# Substitutions in a nanobody against an exosporium leader peptide

The target is an exosporium leader peptide from Bacillaceae, possibly a single domain of the protein.

Target sequence: MVTVKSFSFNEAAIGSFSLPLTLPAGQEFFLTSIIASNIAPGDQLKFDGTIGWSVNAVLPGLAELIIRIRRGSSTGPVVFETSDNLFLSVNLGGSLLGNITTSVNHAEIAQVGTPTSETYFLTARFQNLLNIGTTSIVGPVHFSGTVYGP

Starting nanobody: QVQLQESGGGLVQAGGSLRLSCTTSGLISDINEFSWFRQAPGEEREFVGAILNQVDKTDYADSVKGRFTISRDNAKNTFYLQMNSLKTEDTAVYYCAATLSLGGRRPEKYQYWGQGTQVTVSS

Modelled complex:
């Protein structure tokens, strides 16, 4: 049996000032973070995230977005990593445009020595960028964390 | 934690200029967005402008576009509001704010706030 001890979230909607956020290739950006509160040793943590992103390229190719959850700071230990891919093969004059919404989830057992609160960061990094294309976080961006006790 | 402290407020004549500073302390590398808000007596807090910490992107309220500029100096852990061509309507308490997320123009999206500095523009 588990009980919900805390829940928090952050978001950025399509059309907010901060979006679209154009990502240089290879550079990791933190998009948002949450504070998970009232964590005791052995508690269960669940994270959910949604990231809308797009690619505008002039050549066919594969665009990859690497998504991480980091603990403690925007450069802290990676507790979860995944990627999503968008293959652009449309035969249009000029540019190729792709949009996708990527959902991630992650669960873990808390690795704390004493009860605490902890900040978790949702980050993104573009890989396989074509030299003549752009990748943008266009939204929505949503990230939540839930703490479950025994 | 992040702490914010405004300075540089004061009295200035209409048409003049003033530069506000927001000195930050704590772990500011985890801050995603910094903003300036202002509040006149009897009014709600009004968005003035914002700057993202990780990329060169700014936003300004229409009422201040072309007159106000936000910048930052990471070596001094300080971000600034340069206010030019000041009008009596700019009289308010100015607050700096910071968020770990993408905050936009909404004050409830910001977790950290300074105590405010008074700006008074006389005619």
């Amino acid at each position: 049996m588990v009980t919900v001890k805390s829940f928090s979230f952050n978001e950025a909607a399509i059309g907010s000032f901060s979006l679209p956020l154009t990502l240089p290739a290879g550079q990791e950006f933190f998009l948002t973070s949450i504070i998970a509160s009232n964590i005791a040793p052995g508690d269960q943590l669940k994270f959910d995230g949604t990231i809308g992103w797009s690619v505008n390229a002039v050549l066919p190719g594969l665009a990859e977005l690497i998504i991480r959850i980091r603990r403690g700071s925007s450069t802290g230990p990676v507790v979860f990593e995944t990627s999503d891919n968008l293959f652009l093969s449309v035969n249009l004059g000029g540019s190729l445009l792709g949009n996708i919404t990527t959902s991630v989830n992650h669960a873990e057992i808390a690795q704390v020595g004493t009860p605490t609160s902890e900040t978790y960061f949702l980050t993104a990094r573009f890989q396989n960028l074509l030299n003549i294309g752009t990748t943008s976080i266009v939204g929505p961006v949503h990230f939540s964390g839930t703490v479950y006790g025994p | 934690q992040v702490q914010l402290q405004e300075s540089g407020g004061g009295l200035v004549q209409a048409g003049g200029s003033l530069r506000l500073s927001c000195t930050t302390s704590g772990l500011i590398s985890d801050i995603n967005e910094f903003s300036w808000f202002r509040q006149a007596p009897g009014e709600e807090r009004e968005f003035v402008g914002a700057i993202l910490n990780q990329v060169d992107k700014t936003d300004y309220a229409d009422s201040v576009k072309g007159r106000f500029t936000i910048s930052r100096d990471n070596a001094k852990n300080t971000f600034y509001l340069q206010m030019n061509s000041l009008k009596t309507e700019d009289t308010a308490v100015y607050y700096c704010a910071a968020t770990l997320s993408l905050g936009g123009r909404r004050p409830e999206k910001y977790q950290y706030w300074g105590q405010g500095t008074q700006v008074t523009v006389s005619s």

Residues are numbered sequentially along each chain, without an antibody numbering scheme. All structures and outcomes here are computed rather than measured, so real binding may differ.

The nanobody sits across several target strands and their neighboring loops. In CDR1, D30 reaches target S73, S74 and F121, N32 lies against target F30, and E33 hydrogen bonds to target S18. CDR2 covers target F17, L21, F29 and F30. In CDR3, S101 and L102 meet target N10, A12, S18 and T32. Each variant is built on and compared with the template, the best design so far.

## N32->V, V55->D and G103->A

N32 packs against target F30 and hydrogen bonds to the backbone of target L31. V55 rests on target L21 and F29, while G103 grazes target S18.

This variant is predicted to bind much more weakly and is dropped. No reliable pose emerges, so its contacts are unknown. Placing a charged aspartate against hydrophobic side chains is a plausible cause, but the substitutions cannot be separated here.

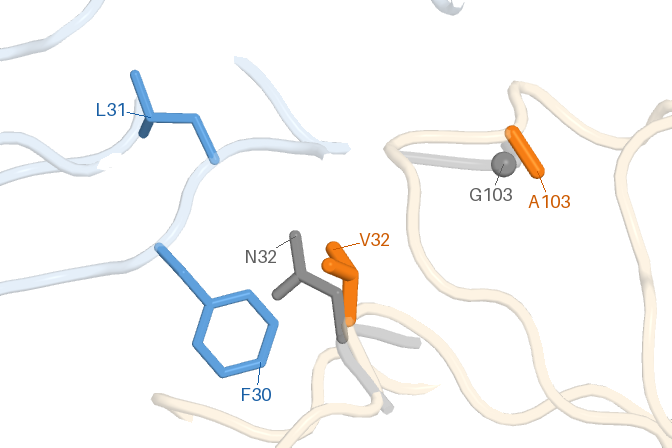
N32->V and G103->A with target F30 and L31, with old side chains in gray, new ones in orange and target residues in blue. Each close-up shows one of several predicted models, with close polar atoms joined by dashes; the text counts only contacts that most of the models share.

## G103->A

G103, only lightly touching target S18, now gains a methyl group with no other change.

Predicted affinity stays about the same, and the template stands. A103 finds no steady partner, and S101 loses its packing against target T32. Alanine seems tolerated, making it an unlikely sole cause of the previous loss.

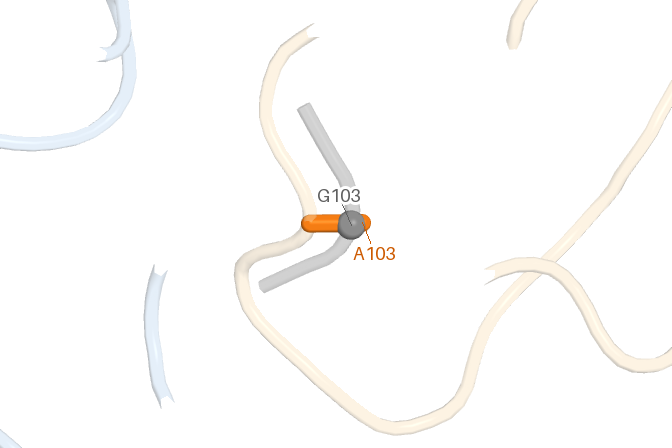
G103->A, with no target residue close enough to be drawn.

## V55->I and Q111->D

V55 in CDR2 lies on target L21 and F29, and Q111 in CDR3 brushes target N10.

The pair is expected to leave affinity essentially unchanged and is not kept. I55 touches the same residues as valine, and D111 makes no lasting contact. The hydrophobic patch apparently accepts either branched side chain.

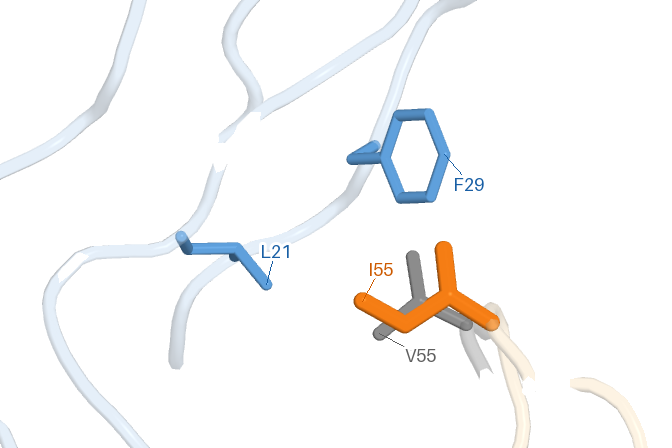
V55->I with target L21 and F29.

## I31->V and N32->V

In CDR1, I31 skims target F30. N32 packs on that ring and hydrogen bonds to the backbone of target L31.

Together these substitutions are predicted to strengthen binding, and both enter the template. V31 still skims the ring, while V32 keeps the packing without the hydrogen bond. CDR3 gains backbone-to-backbone hydrogen bonds, from L100 to target S33 and from L102 to target L31, although V55 leaves target L21 and S101 loses its bond to target T32. Removing asparagine may free the target strand to pair with CDR3, but neither substitution is tested alone.

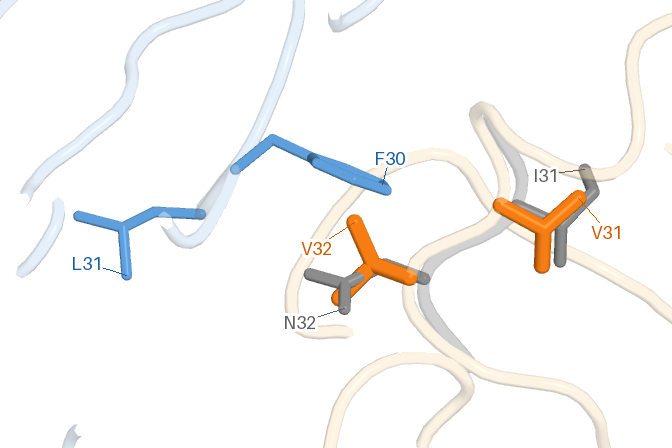
N32->V and I31->V with target F30 and L31.

## L100->F, S101->I and L102->I

In CDR3, L100 bonds through its backbone to target S33 and packs on target F121. S101 contacts target N10 and T32, and L102 contacts target A12, S18 and L31.

Binding is predicted to weaken sharply, so the template is retained. F100 only grazes the strand, losing the hydrogen bonding and target F121. I101 keeps only target N10, and I102 trades target A12 for V141. Extra bulk and branching probably keep this segment from lying flush against the strand.

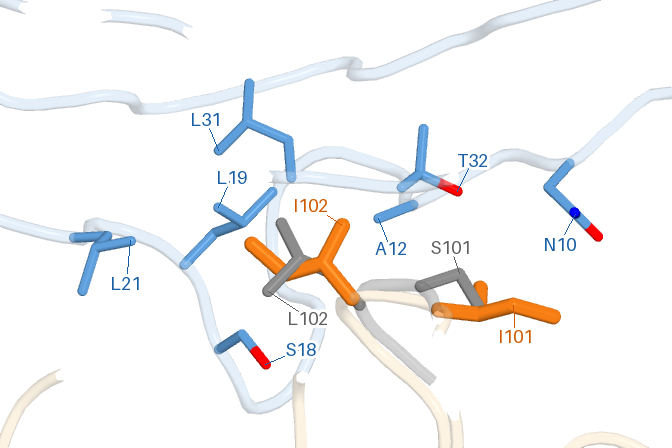
L102->I and S101->I with target N10, A12, S18, L19, L21, L31 and T32.

## D30->Y and D59->R

D30 in CDR1 hydrogen bonds to target S74 and packs against target S73 and F121. D59 in CDR2 touches target F17.

The variant is expected to reduce affinity and is set aside. The pose shifts: Y30 lies on target Q27, R59 still touches target F17, and Q54 loses its packing on target F29 and its bond to target F30. The small aspartate at position 30 may help hold the nanobody in register, though R59 could also contribute.

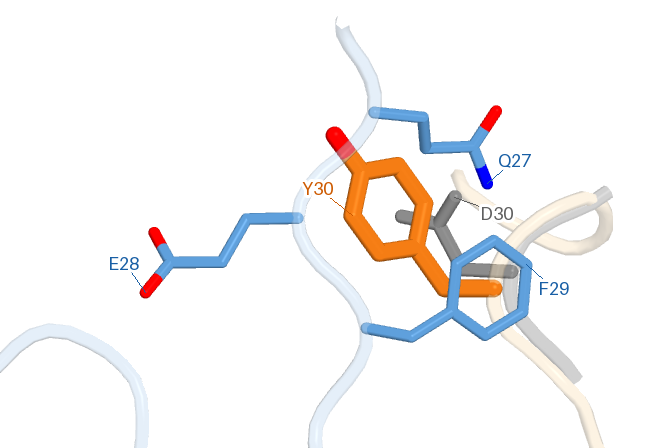
D30->Y with target Q27, E28 and F29, with the old binder laid onto the new pose.

## R105->K

R105 in CDR3 has no steady contact with the target.

Lysine makes little difference to predicted binding, and arginine stays. K105 and framework residue F47 now pack on target F17, but L102 leaves target A12 and S18, and K57 loses its bond to the backbone of target F17. The gains and losses seem to cancel.

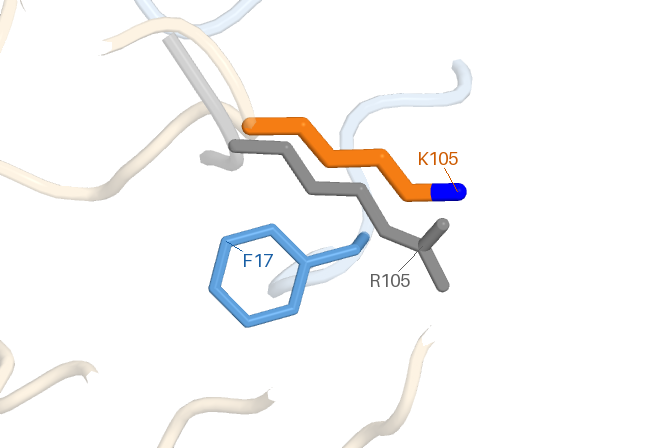
R105->K with target F17.

## E33->D and G103->K

E33 in CDR1 hydrogen bonds to target S18, while G103 has no regular partner.

A large loss of affinity is predicted, leaving the template as it is. The shorter D33 touches target F17 but no longer bonds to target S18. K103 forms a salt bridge with target E11, yet L100 loses its hydrogen bonding to target S33. The new charge pair apparently cannot make up for these losses.

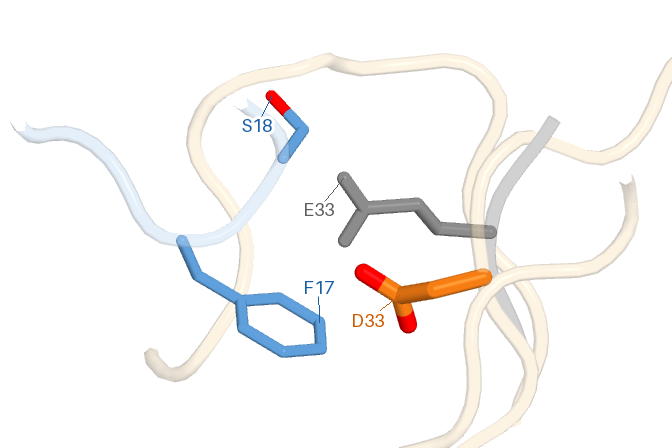
E33->D with target F17 and S18.

## V32->F

V32 in CDR1 packs against target F30.

With phenylalanine, the nanobody is predicted to bind more tightly, and F32 joins the template. The ring spans target S18, F30 and L31, and K109 gains a hydrogen bond to target N10. Broader nonpolar packing probably outweighs the loss of the E33 bond to target S18 and of the backbone pairing between L100 and target S33.

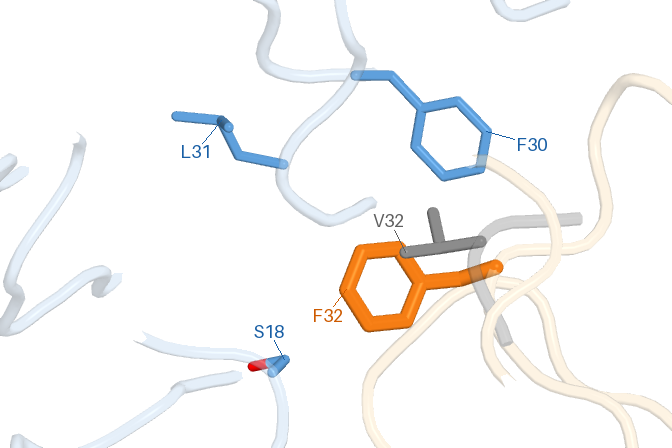
V32->F with target S18, F30 and L31.

## F32->Y and V55->I

F32 lies among target S18, F30 and L31, and V55 touches target L21.

This combination is predicted to weaken binding and is not adopted. Y32 keeps the packing and adds a hydrogen bond to target S18, while I55 also reaches target F29. These contacts do not explain the decline. Since I55 seemed harmless earlier, the cost of burying a hydroxyl at position 32 is one possibility.

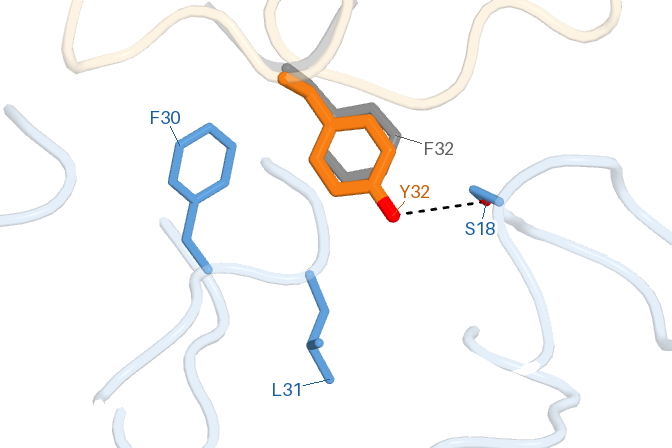
F32->Y with target S18, F30 and L31.

## D30->H, L52->M and L102->Y

D30 holds target S73, S74 and F121. L52 in CDR2 packs on target F17 and S18, and L102 on target A12 and F17.

Affinity is expected to fall steeply, and the template remains. H30 keeps only target F121, while M52 matches the leucine's contacts. Y102 reaches target E11, L31 and V141, among others, but K109 loses its bond to target N10. Lost hydrogen bonding to target S74 or crowding by the tyrosine could be responsible.

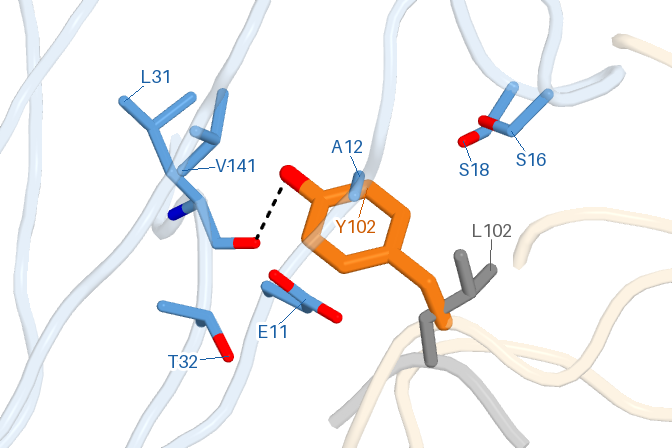
L102->Y with target E11, A12, S16, S18, L31, T32 and V141.

## F32->V, D59->Y and G103->A

F32 contacts target S18, F30 and L31. D59 touches target F17, and G103 lacks a steady contact.

The variant is expected to enhance affinity and becomes the template with all three substitutions. The pose shifts, and V32 touches only target F30. Y59 packs on target F17 and S18, and it joins E33 and the A103 backbone in hydrogen bonding to that serine. K57 gains a bond to the backbone of target L19. A better grip on this target loop is the likely benefit, though no single substitution can be credited.

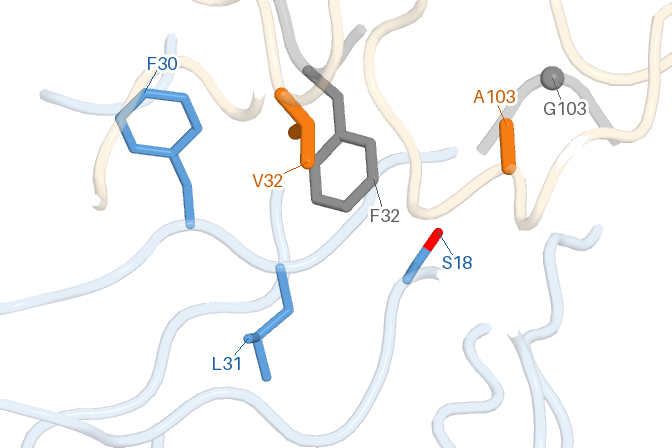
F32->V and G103->A with target S18, F30 and L31.

## Y59->F

Y59 packs on target F17 and S18 and hydrogen bonds to the serine.

Removing its hydroxyl is predicted to weaken binding, so tyrosine stays. F59 keeps the packing but not the hydrogen bond. A103 also loses its bond to target S18, and K57 lets go of the backbone at target F17 and L19. The hydroxyl appears to organize a wider polar network.

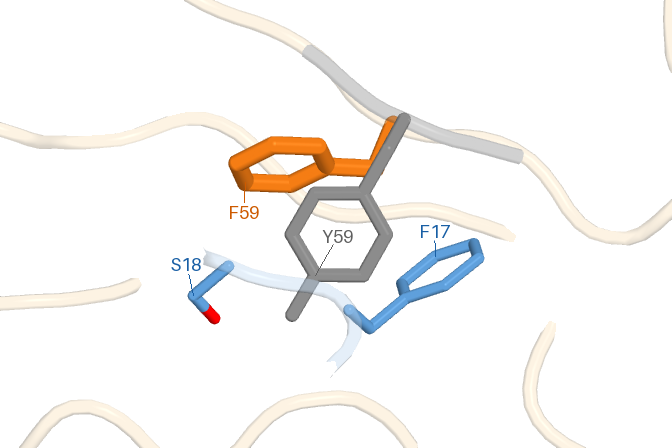
Y59->F with target F17 and S18.

## V32->N, Y59->I and L100->D

V32 rests on target F30, and Y59 engages target F17 and S18. L100 pairs with the backbone of target S33 and packs on target F121.

This design is predicted to bind far more weakly and is discarded. N32 bonds to the backbone of target F30 and L31, while I59 packs without a hydrogen bond. D100 bonds to target S33 but loses the backbone pairing and target F121. Giving up both the tyrosine hydroxyl and the leucine's packing probably costs more than the new bonds return.

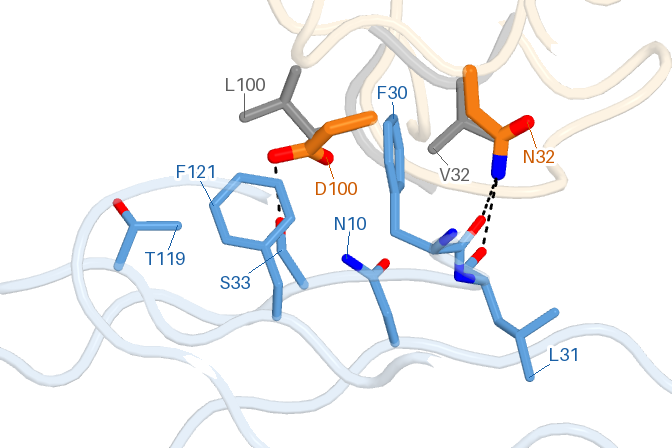
L100->D and V32->N with target N10, F30, L31, S33, T119 and F121.

## Y59->F and G104->L

Both Y59 and the backbone of G104 in CDR3 hydrogen bond to target S18.

The pair is expected to reduce affinity greatly, and the template is unchanged. F59 again only packs, while L104 loses the bond and merely brushes target E11. The drop exceeds that of Y59->F alone, suggesting that glycine's small size or flexibility lets the backbone approach target S18.

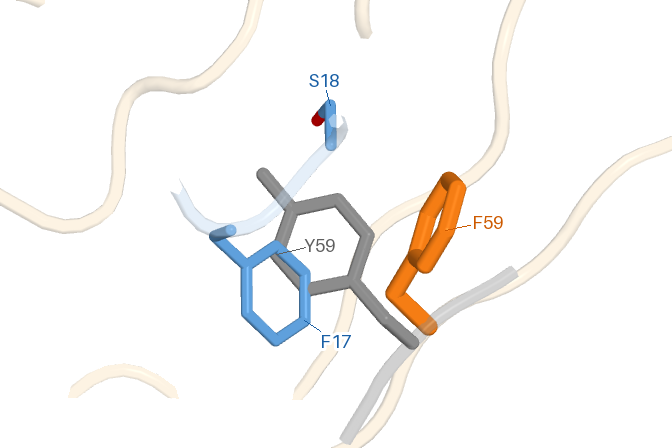
Y59->F with target F17 and S18.

## What this target wants from a binder

The best design carries I31->V, N32->V, D59->Y and G103->A. It has a confidently modelled interface and is predicted to bind much more tightly than the starting nanobody.

Final nanobody: QVQLQESGGGLVQAGGSLRLSCTTSGLISDVVEFSWFRQAPGEEREFVGAILNQVDKTYYADSVKGRFTISRDNAKNTFYLQMNSLKTEDTAVYYCAATLSLAGRRPEKYQYWGQGTQVTVSS

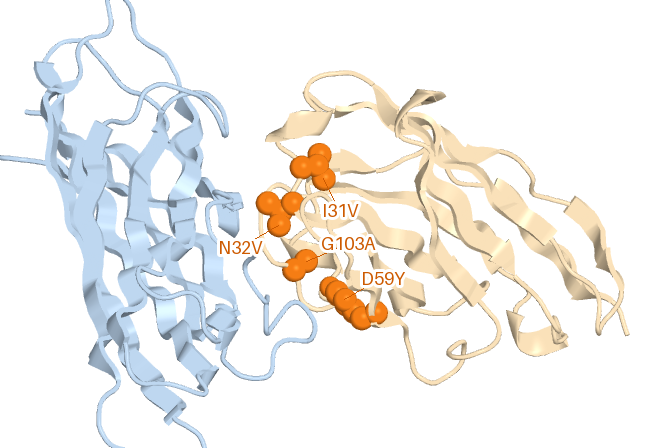
The final complex, with the target in pale blue, the binder in pale orange and side chains that differ from the start as orange spheres.

The predictions favor a polar network around the target loop from F17 to P20. Position 59 suits tyrosine, whose ring packs on target F17 and whose hydroxyl bonds to target S18. E33 and the backbones of A103 and G104 converge on the same serine, while K57 holds the loop's backbone.

Around target L21, F29, F30 and L31, the predictions favor nonpolar side chains: valine or phenylalanine at 32 depending on the pose, valine or isoleucine at 55, and leucine at 102. L100 lies along target S33 and against F121. At the edges, D30 bonds to target S74, while R106 and K109 form salt bridges with target E11.

The models argue against removing the hydroxyl at 59 or placing leucine at 104. With less certainty, since these changes come in combinations, they also disfavor polar residues at 32, aspartate at 55 or 100, rings at 30, and added bulk at 100 to 102. A new hydrogen bond or salt bridge does not by itself improve predicted binding.